Target, cytidine deaminase from Rhodococcus sp. KBW08: MNEGTASAAPVAAGAPSSVLPPPNTGPLDAETIIATATAYLNPEKMGTRKSGQVAAAIVTDRGDLFGGVCIDVPCSMGYCAEAGAIGAMLVAKQSQIAQVVAVIVDESGIVSVLPPCGRCREFMYQVNDKNLAAQVFLGLDSVTTLDELLPARWN

Starting binder, a 63-residue minibinder: MRLKEIWLIIIMRDKDDNLVLIITALMEDDNGNRWEYRILIVFDKDTGEILKLRARPIRQLPQ

The predicted pose of the binder on its target:
Amino acid sequence: MNEGTASAAPVAAGAPSSVLPPPNTGPLDAETIIATATAYLNPEKMGTRKSGQVAAAIVTDRGDLFGGVCIDVPCSMGYCAEAGAIGAMLVAKQSQIAQVVAVIVDESGIVSVLPPCGRCREFMYQVNDKNLAAQVFLGLDSVTTLDELLPARWN
Amino acid sequence: MRLKEIWLIIIMRDKDDNLVLIITALMEDDNGNRWEYRILIVFDKDTGEILKLRARPIRQLPQ
């Protein structure tokens, strides 16, 4: 059973809690960035909204950490987990991604790394063209760059 | 180095479909310093044998 608790970055408190890496910790290894994204997972269904079965973690070029979860709602208004993390990063006045990972949890509690969809690949590039150099984690032993995932770009 | 708490257990499959546990734990050394550890355990999908076991400090915690 994955205990899946949120880390301390957005949470201060007290007793034994899940702990995300501190802000500005620099590059993370695969196990750590995957564990970080996993801590953001929050599968939830409320009426027509499904959310939190996919989560993403972004580490910026400054070493700062941002997270996001998927939002799945009707009328094509949903967002990938990466979009939420990007929004948080932009609020913090940062736009250059050094590392990104997304994870999905199934009904059995098994976590898998999920490659970014085509929309999210393009989204990261359109936010800052330096993001072509971002490390995109595909698994515990697999990392690539956004550039390799976007070989024939629109612009 | 003593295990004090387990903060997170992640269950995954690797590319060969082996079972992987990634564990975040609070450890304490003999001087009372507190450490966040990452523990990785990989079990063979067919035999259940441990293929890999690794524990690493992530950071020292304030105290």

The site combines a target helix (Glu31 to Ala39), a strand (Gly109 to Val113), a proline-rich loop near the N-terminus, and the loop residues Asp29 and Leu140. The binder's first strand pairs with target Val111, while its third and fourth strands present arginines to the acidic patch around target Asp29 and Glu31.

All structures and outcomes here are computed predictions, with no experiment behind them. Each variant is compared with the parent sequence, meaning the best design so far.

## Variant 1

Q: My colleague expects p.Glu5Arg to bind more poorly than the parent sequence. Is that so?

A: No, predicted binding is comparable. Neither glutamate nor arginine at this first-strand position holds a lasting contact with the target, so the reversed charge appears to have no partner. The mutation is not kept.

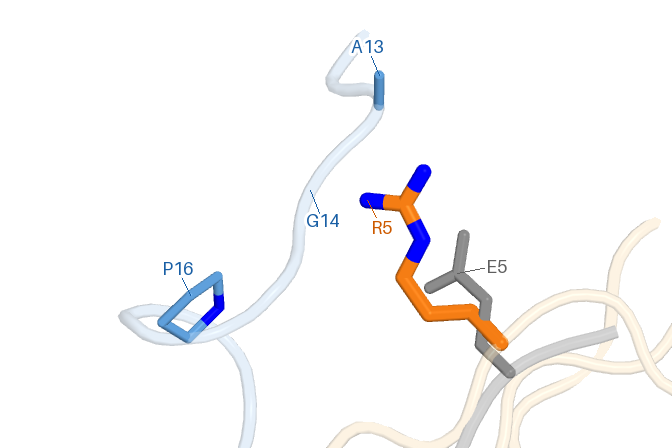
Binder p.Glu5Arg near target Ala13, Gly14 and Pro16, with the old side chain gray, the new one orange and target residues blue. In every panel, a dashed line is a polar contact in that particular model; the text follows the consensus of the predictions, so the two can differ.

## Variant 2

Q: Is p.Glu5Asp worth synthesizing if my goal is tighter binding?

A: Probably not; predicted binding looks unchanged. Aspartate keeps the negative charge on a shorter side chain and, like glutamate, does not engage the target. The parent sequence stands.

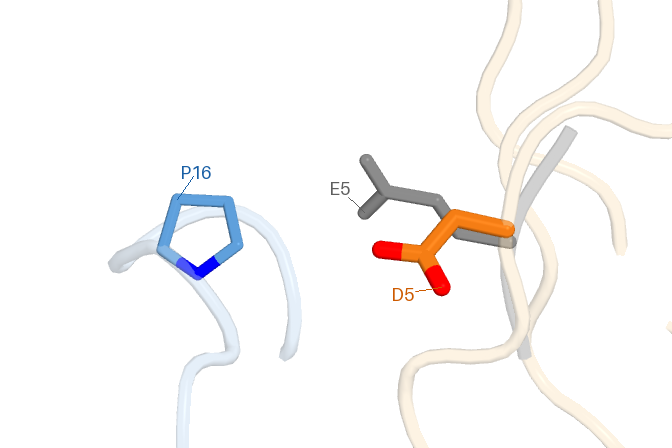
Binder p.Glu5Asp near target Pro16.

## Variant 3

Q: Does p.Ile10Thr lose affinity for the target?

A: No, predicted affinity is preserved. Binder Ile10, in the first strand, rests against target Ala35, Thr38 and Val111. Threonine gives up Ala35 but keeps the others and hydrogen bonds to Thr38. As the pose shifts, binder Leu8 settles against target Ala35 and Ala39, while binder Ile22 leaves target Leu140. Gains and losses seem to cancel, and Ile10 stays.

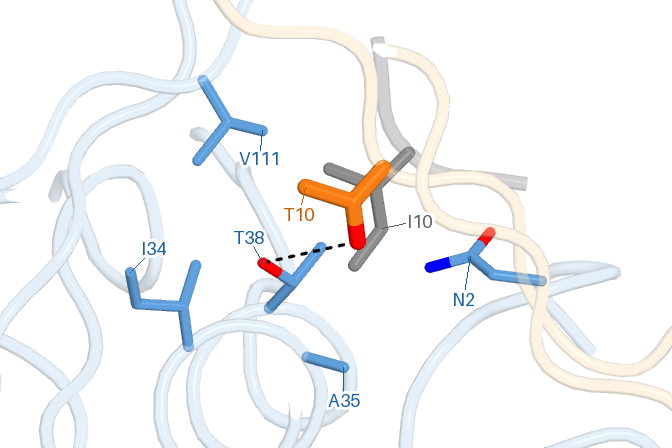
Binder p.Ile10Thr among target Ile34, Ala35, Thr38 and Val111.

## Variant 4

Q: Does p.Ile58Asn show enhanced affinity over the parent sequence?

A: No, computed affinity is comparable. In the fourth strand, isoleucine only grazes target Thr32, whereas asparagine hydrogen bonds to it. The pose moves, and binder Arg13 gains a backbone bond to target Val111. New hydrogen bonds need not pay, perhaps because they replace bonds to water. The mutation is dropped.

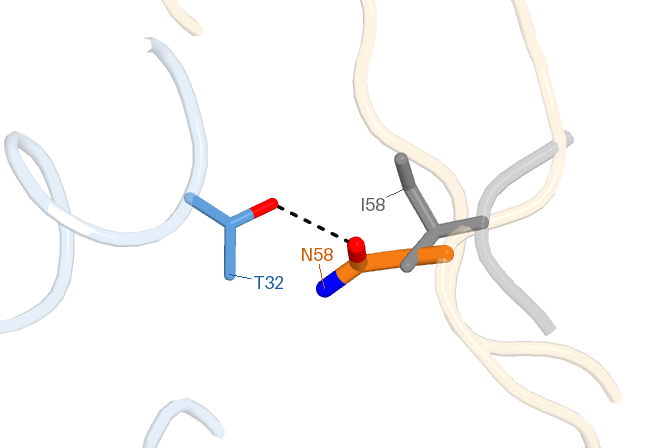
Binder p.Ile58Asn beside target Thr32.

## Variant 5

Q: Would p.Ile11Ser leave binding unaffected?

A: Yes, it is predicted to be essentially unaffected. Binder residue 11 hydrogen bonds to target Val111 backbone to backbone, which serine does just as isoleucine does. The parent sequence is retained.

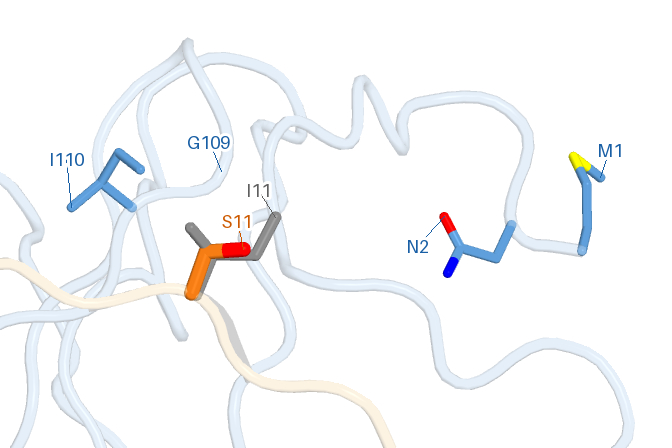
Binder p.Ile11Ser near target Gly109 and Ile110.

## Variant 6

Q: Would p.Ile9Tyr, p.Met12Trp, p.Val20Phe and p.Arg56His together tighten or loosen the grip on the target?

A: Loosen it greatly, by prediction. In the parent sequence, binder Met12 lies against target Ile34 and Val111, Val20 meets target Leu140, Arg56 forms a salt bridge with target Asp29, and Ile9 makes no stable contact. The variant cannot be placed reliably, so its contacts are unknown. Aromatic crowding or a lost salt bridge could be responsible, but no mutation is isolated and none is kept.

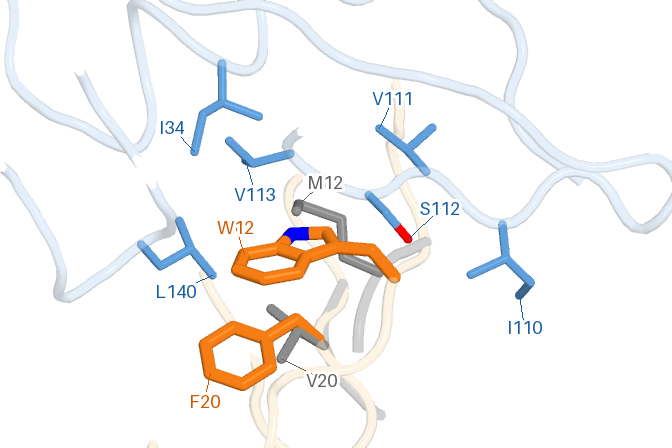
Binder p.Met12Trp and p.Val20Phe, overlaid on the parent's pose, near target Ile34, Val111, Val113 and Leu140.

## Variant 7

Q: My colleague thinks p.Leu8Gln should bind more poorly than the parent sequence. What is your opinion?

A: It is predicted to bind more strongly. Leu8, in the binder's first strand, only brushes target Ala35. Glutamine lies against that residue and hydrogen bonds to its backbone. The amide probably supplies an anchor on the helix that a hydrocarbon side chain cannot. This variant becomes the parent sequence.

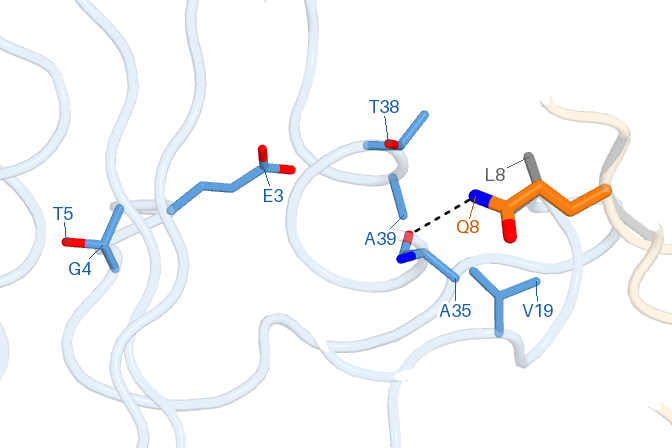
Binder p.Leu8Gln near target Val19, Ala35, Thr38 and Ala39.

## Variant 8

Q: Is a variant with p.Ile10Leu, p.Ile22Val, p.Arg38Lys and p.Arg56Asp worth making for tighter binding?

A: No, it is predicted to bind far worse. In the parent sequence, binder Ile10 and Ile22 make nonpolar contacts, the latter with target Leu140. Binder Arg38 hydrogen bonds to target Thr32, and Arg56 pairs with target Asp29 and Glu31. No dependable pose emerges for the variant. An aspartate facing those acids plausibly repels them, though the other mutations may share the blame. All are discarded.

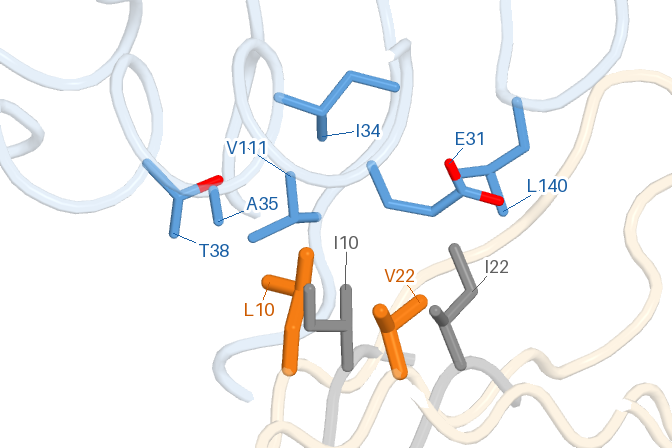
Binder p.Ile10Leu and p.Ile22Val near target Ile34, Ala35, Thr38, Val111 and Leu140.

## Variant 9

Q: Does p.Glu5Tyr lose affinity for the target?

A: No, it gains predicted affinity. Where glutamate finds no partner, tyrosine lies against target Ser18. The pose shifts, bringing binder Trp7 onto target Leu20 and Pro21, and binder Arg59 trades its packing against target Pro22 for a hydrogen bond to that residue's backbone. A broad ring seems to suit this loop better than the charged side chains tried earlier. Tyr5 joins Gln8 in the parent sequence.

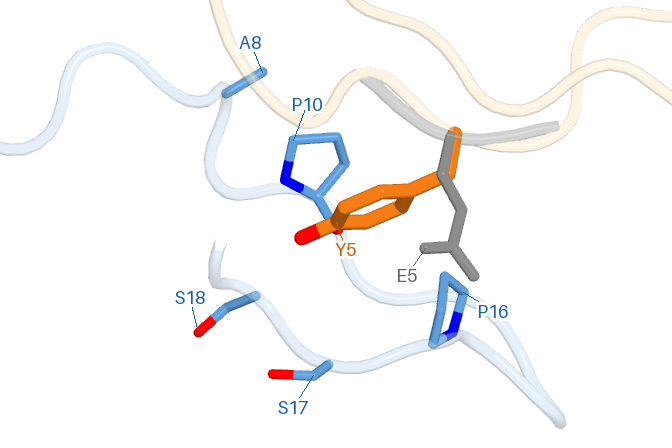
Binder p.Glu5Tyr, with the old binder overlaid on the new pose, near target Pro16, Ser17 and Ser18.

## Variant 10

Q: Does combining p.Glu36Lys, p.Leu40Ile, p.Arg54Gln and p.Arg56Pro enhance affinity?

A: No, modelled affinity is sharply diminished. Binder Arg54 and Arg56 lose their salt bridges to the target's acidic patch, and Lys36 lacks glutamate's faint contact with target Pro21. Ile40 sits closer against target Glu31, but the shifted pose separates binder Tyr5 from target Ser18 and binder Met12 from target Ile34. The missing charges are likely contributors, and proline may also distort the fourth strand. Nothing is carried forward.

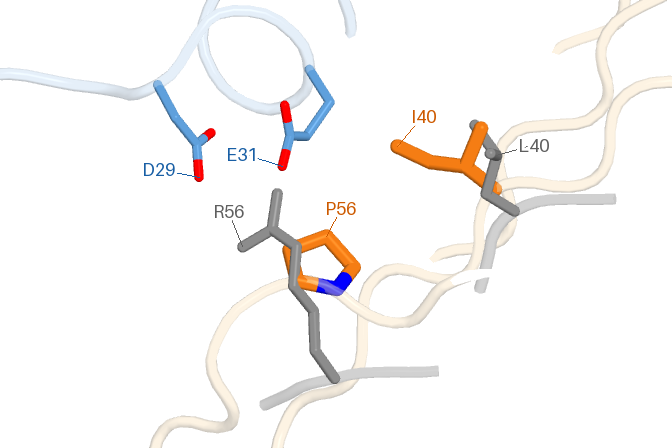
Binder p.Arg56Pro and p.Leu40Ile beside target Asp29 and Glu31.

## Variant 11

Q: Is it true that p.Ile10Ser would leave binding unaffected?

A: No, predicted binding drops steeply. Isoleucine spans target Ala35, Thr38 and Val111, while serine scarcely reaches Thr38. Binder Tyr5 also leaves target Ser18, and new contacts from binder Leu40 and Pro62 do not compensate. Threonine is tolerated in an earlier parent, which suggests that this position needs a branched side chain's bulk more than it needs to be wholly nonpolar. Ile10 stays.

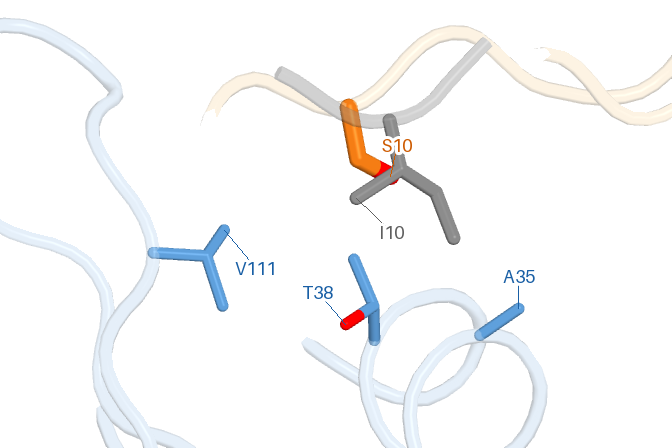
Binder p.Ile10Ser facing target Ala35, Thr38 and Val111.

## Variant 12

Q: Would p.Tyr5Leu, p.Ile11Leu, p.Met12Phe and p.Arg54Asn together tighten or loosen the grip?

A: Neither, according to the prediction. Binder position 5 loses target Ser18, and position 54 loses its salt bridge to target Glu31. Meanwhile Leu11 reaches target Ile110, and Phe12 adds target Ser112 and Val113 to methionine's contacts. Binder Arg13 and Val20 also engage more closely. Better packing along the target strand may offset the losses. The parent sequence is unchanged.

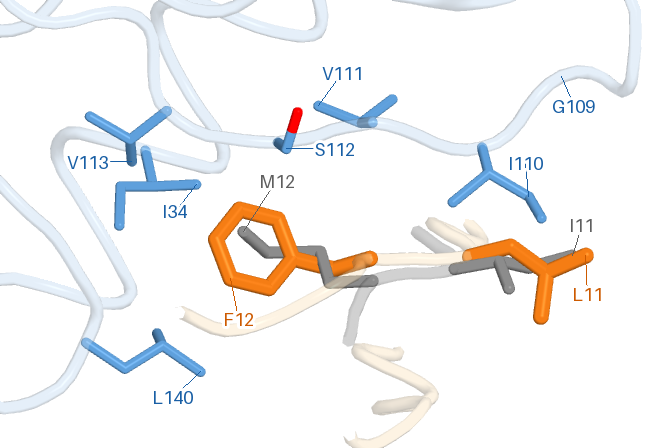
Binder p.Met12Phe and p.Ile11Leu along target Gly109 to Val113, with Ile34 and Leu140.

## Variant 13

Q: Is my colleague right to expect poorer binding from p.Arg13Lys?

A: No, computed binding is comparable. This first-strand arginine lightly touches target Ile110 and Val111. Lysine keeps the charge and leans more fully on Ile110, apparently too small a difference to matter. It is not adopted here.

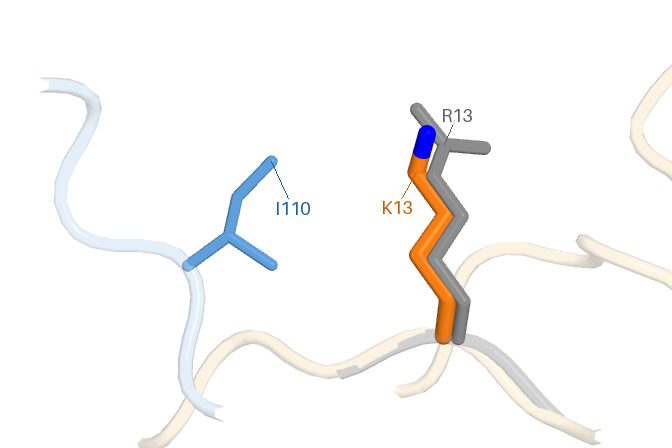
Binder p.Arg13Lys beside target Ile110.

## Variant 14

Q: For tighter binding, is it worth synthesizing a variant with p.Ile11Met, p.Arg13Lys, p.Asp17Gly and p.Ile58Leu?

A: Yes, likely so, as predicted binding improves. Met11 keeps the backbone bond to target Val111 and lays its long, flexible side chain over target Gly109 and Ile110. Lys13 also meets Ile110. Position 17 stays clear of the target, and Leu58 gives up a slight contact with target Thr32. Lysine alone is neutral, so methionine's packing is a plausible explanation, though it is not tested separately. All four mutations enter the parent sequence.

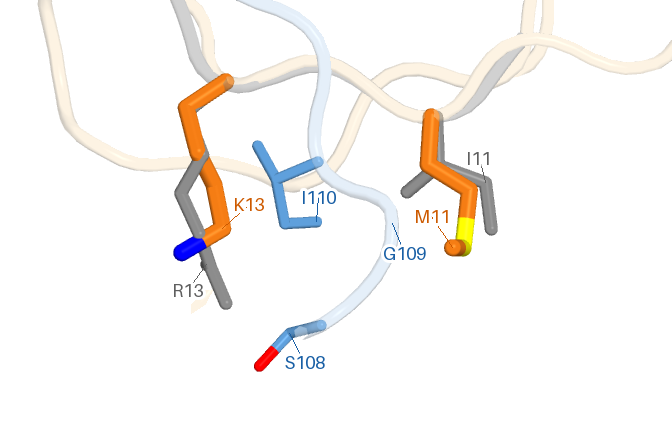
Binder p.Ile11Met and p.Arg13Lys near target Ser108, Gly109 and Ile110.

## Variant 15

Q: Does p.Gln8Leu lose affinity for the target?

A: Yes, much predicted affinity is lost. Leucine still touches target Ala35 but forfeits glutamine's hydrogen bond to that backbone and its contact with target Leu20. Binder Leu26 also parts from target Pro16. The reversal supports the idea that the amide anchors this region, and Gln8 stays.

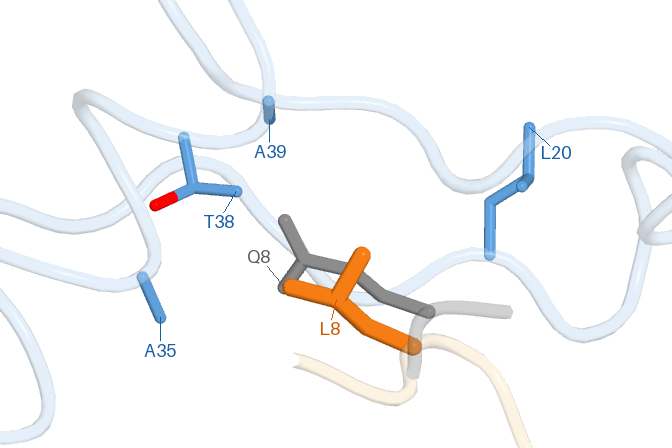
Binder p.Gln8Leu near target Leu20, Ala35, Thr38 and Ala39.

## Variant 16

Q: Do p.Arg34Lys, p.Arg38Ser, p.Leu40Tyr and p.Arg56Ala together enhance affinity over the parent sequence?

A: No, predicted affinity is greatly diminished. The departing arginines take with them hydrogen bonds to target Gly14 (from position 34) and Thr32 (from 38), and salt bridges to target Asp29 and Glu31 (from 56). Tyr40 only skims target Glu31 and Leu140, and binder Trp7 and Leu26 lose loop contacts. The lost polar network probably matters, but its parts cannot be weighed separately. The variant is set aside.

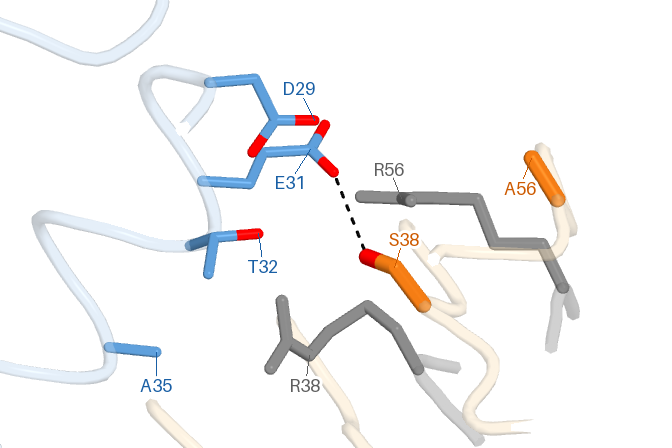
Binder p.Arg38Ser and p.Arg56Ala near target Asp29, Glu31, Thr32 and Ala35.

## Variant 17

Q: Would p.Gln8Phe leave binding unaffected?

A: No, binding is predicted to fall a long way. Like leucine, phenylalanine contacts target Ala35 without the hydrogen bond or the contact with target Leu20. The pose shifts, and binder Leu26 again leaves target Pro16. Extra bulk seems no substitute for the amide, so Gln8 remains.

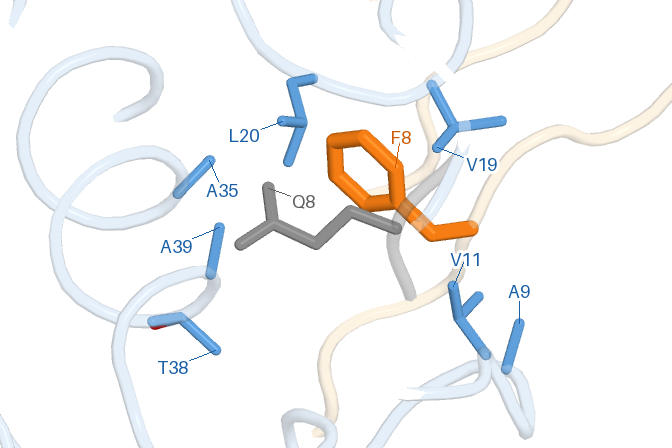
Binder p.Gln8Phe near target Val19, Leu20, Ala35, Thr38 and Ala39.

## What the target wants

The best design is variant 14: MRLKYIWQIIMMKDKDGNLVLIITALMEDDNGNRWEYRILIVFDKDTGEILKLRARPLRQLPQ

It carries p.Glu5Tyr, p.Leu8Gln, p.Ile11Met, p.Arg13Lys, p.Asp17Gly and p.Ile58Leu. It is predicted to bind far better than the starting binder, through a confidently modelled interface.

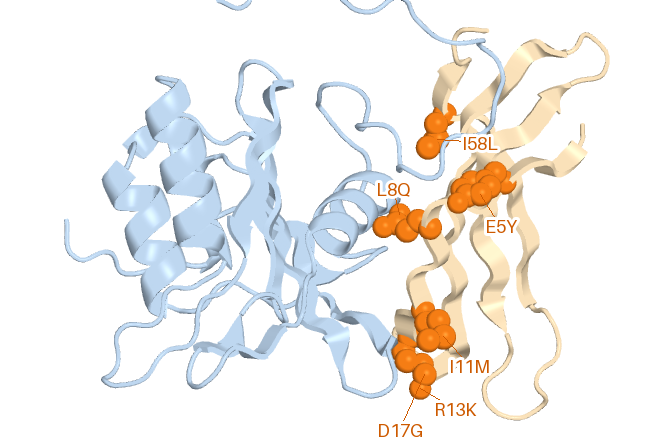
The whole final complex, with the target pale blue, the binder pale orange and side chains that differ from the start as orange spheres.

The predictions favor a binder whose first strand carries much of the interface. They favor aromatic Tyr5 and Trp7 against the target's proline-rich loop, glutamine at position 8 bonding to the backbone of target Ala35, and a branched side chain at 10 between the target's helix and strand. Position 11 supplies backbone pairing with target Val111, and methionine there also covers target Gly109 and Ile110. A nonpolar residue at 12 meets target Ile34, Val111 and Leu140.

On the acidic side, the predictions favor keeping binder Arg38 and Arg56 facing target Asp29, Glu31 and Thr32. Every variant lacking Arg56 fares far worse, though always with other mutations present, while Arg54 can be lost in a combination that breaks even. They disfavor leucine or phenylalanine at 8, serine at 10, and stripping several arginines at once.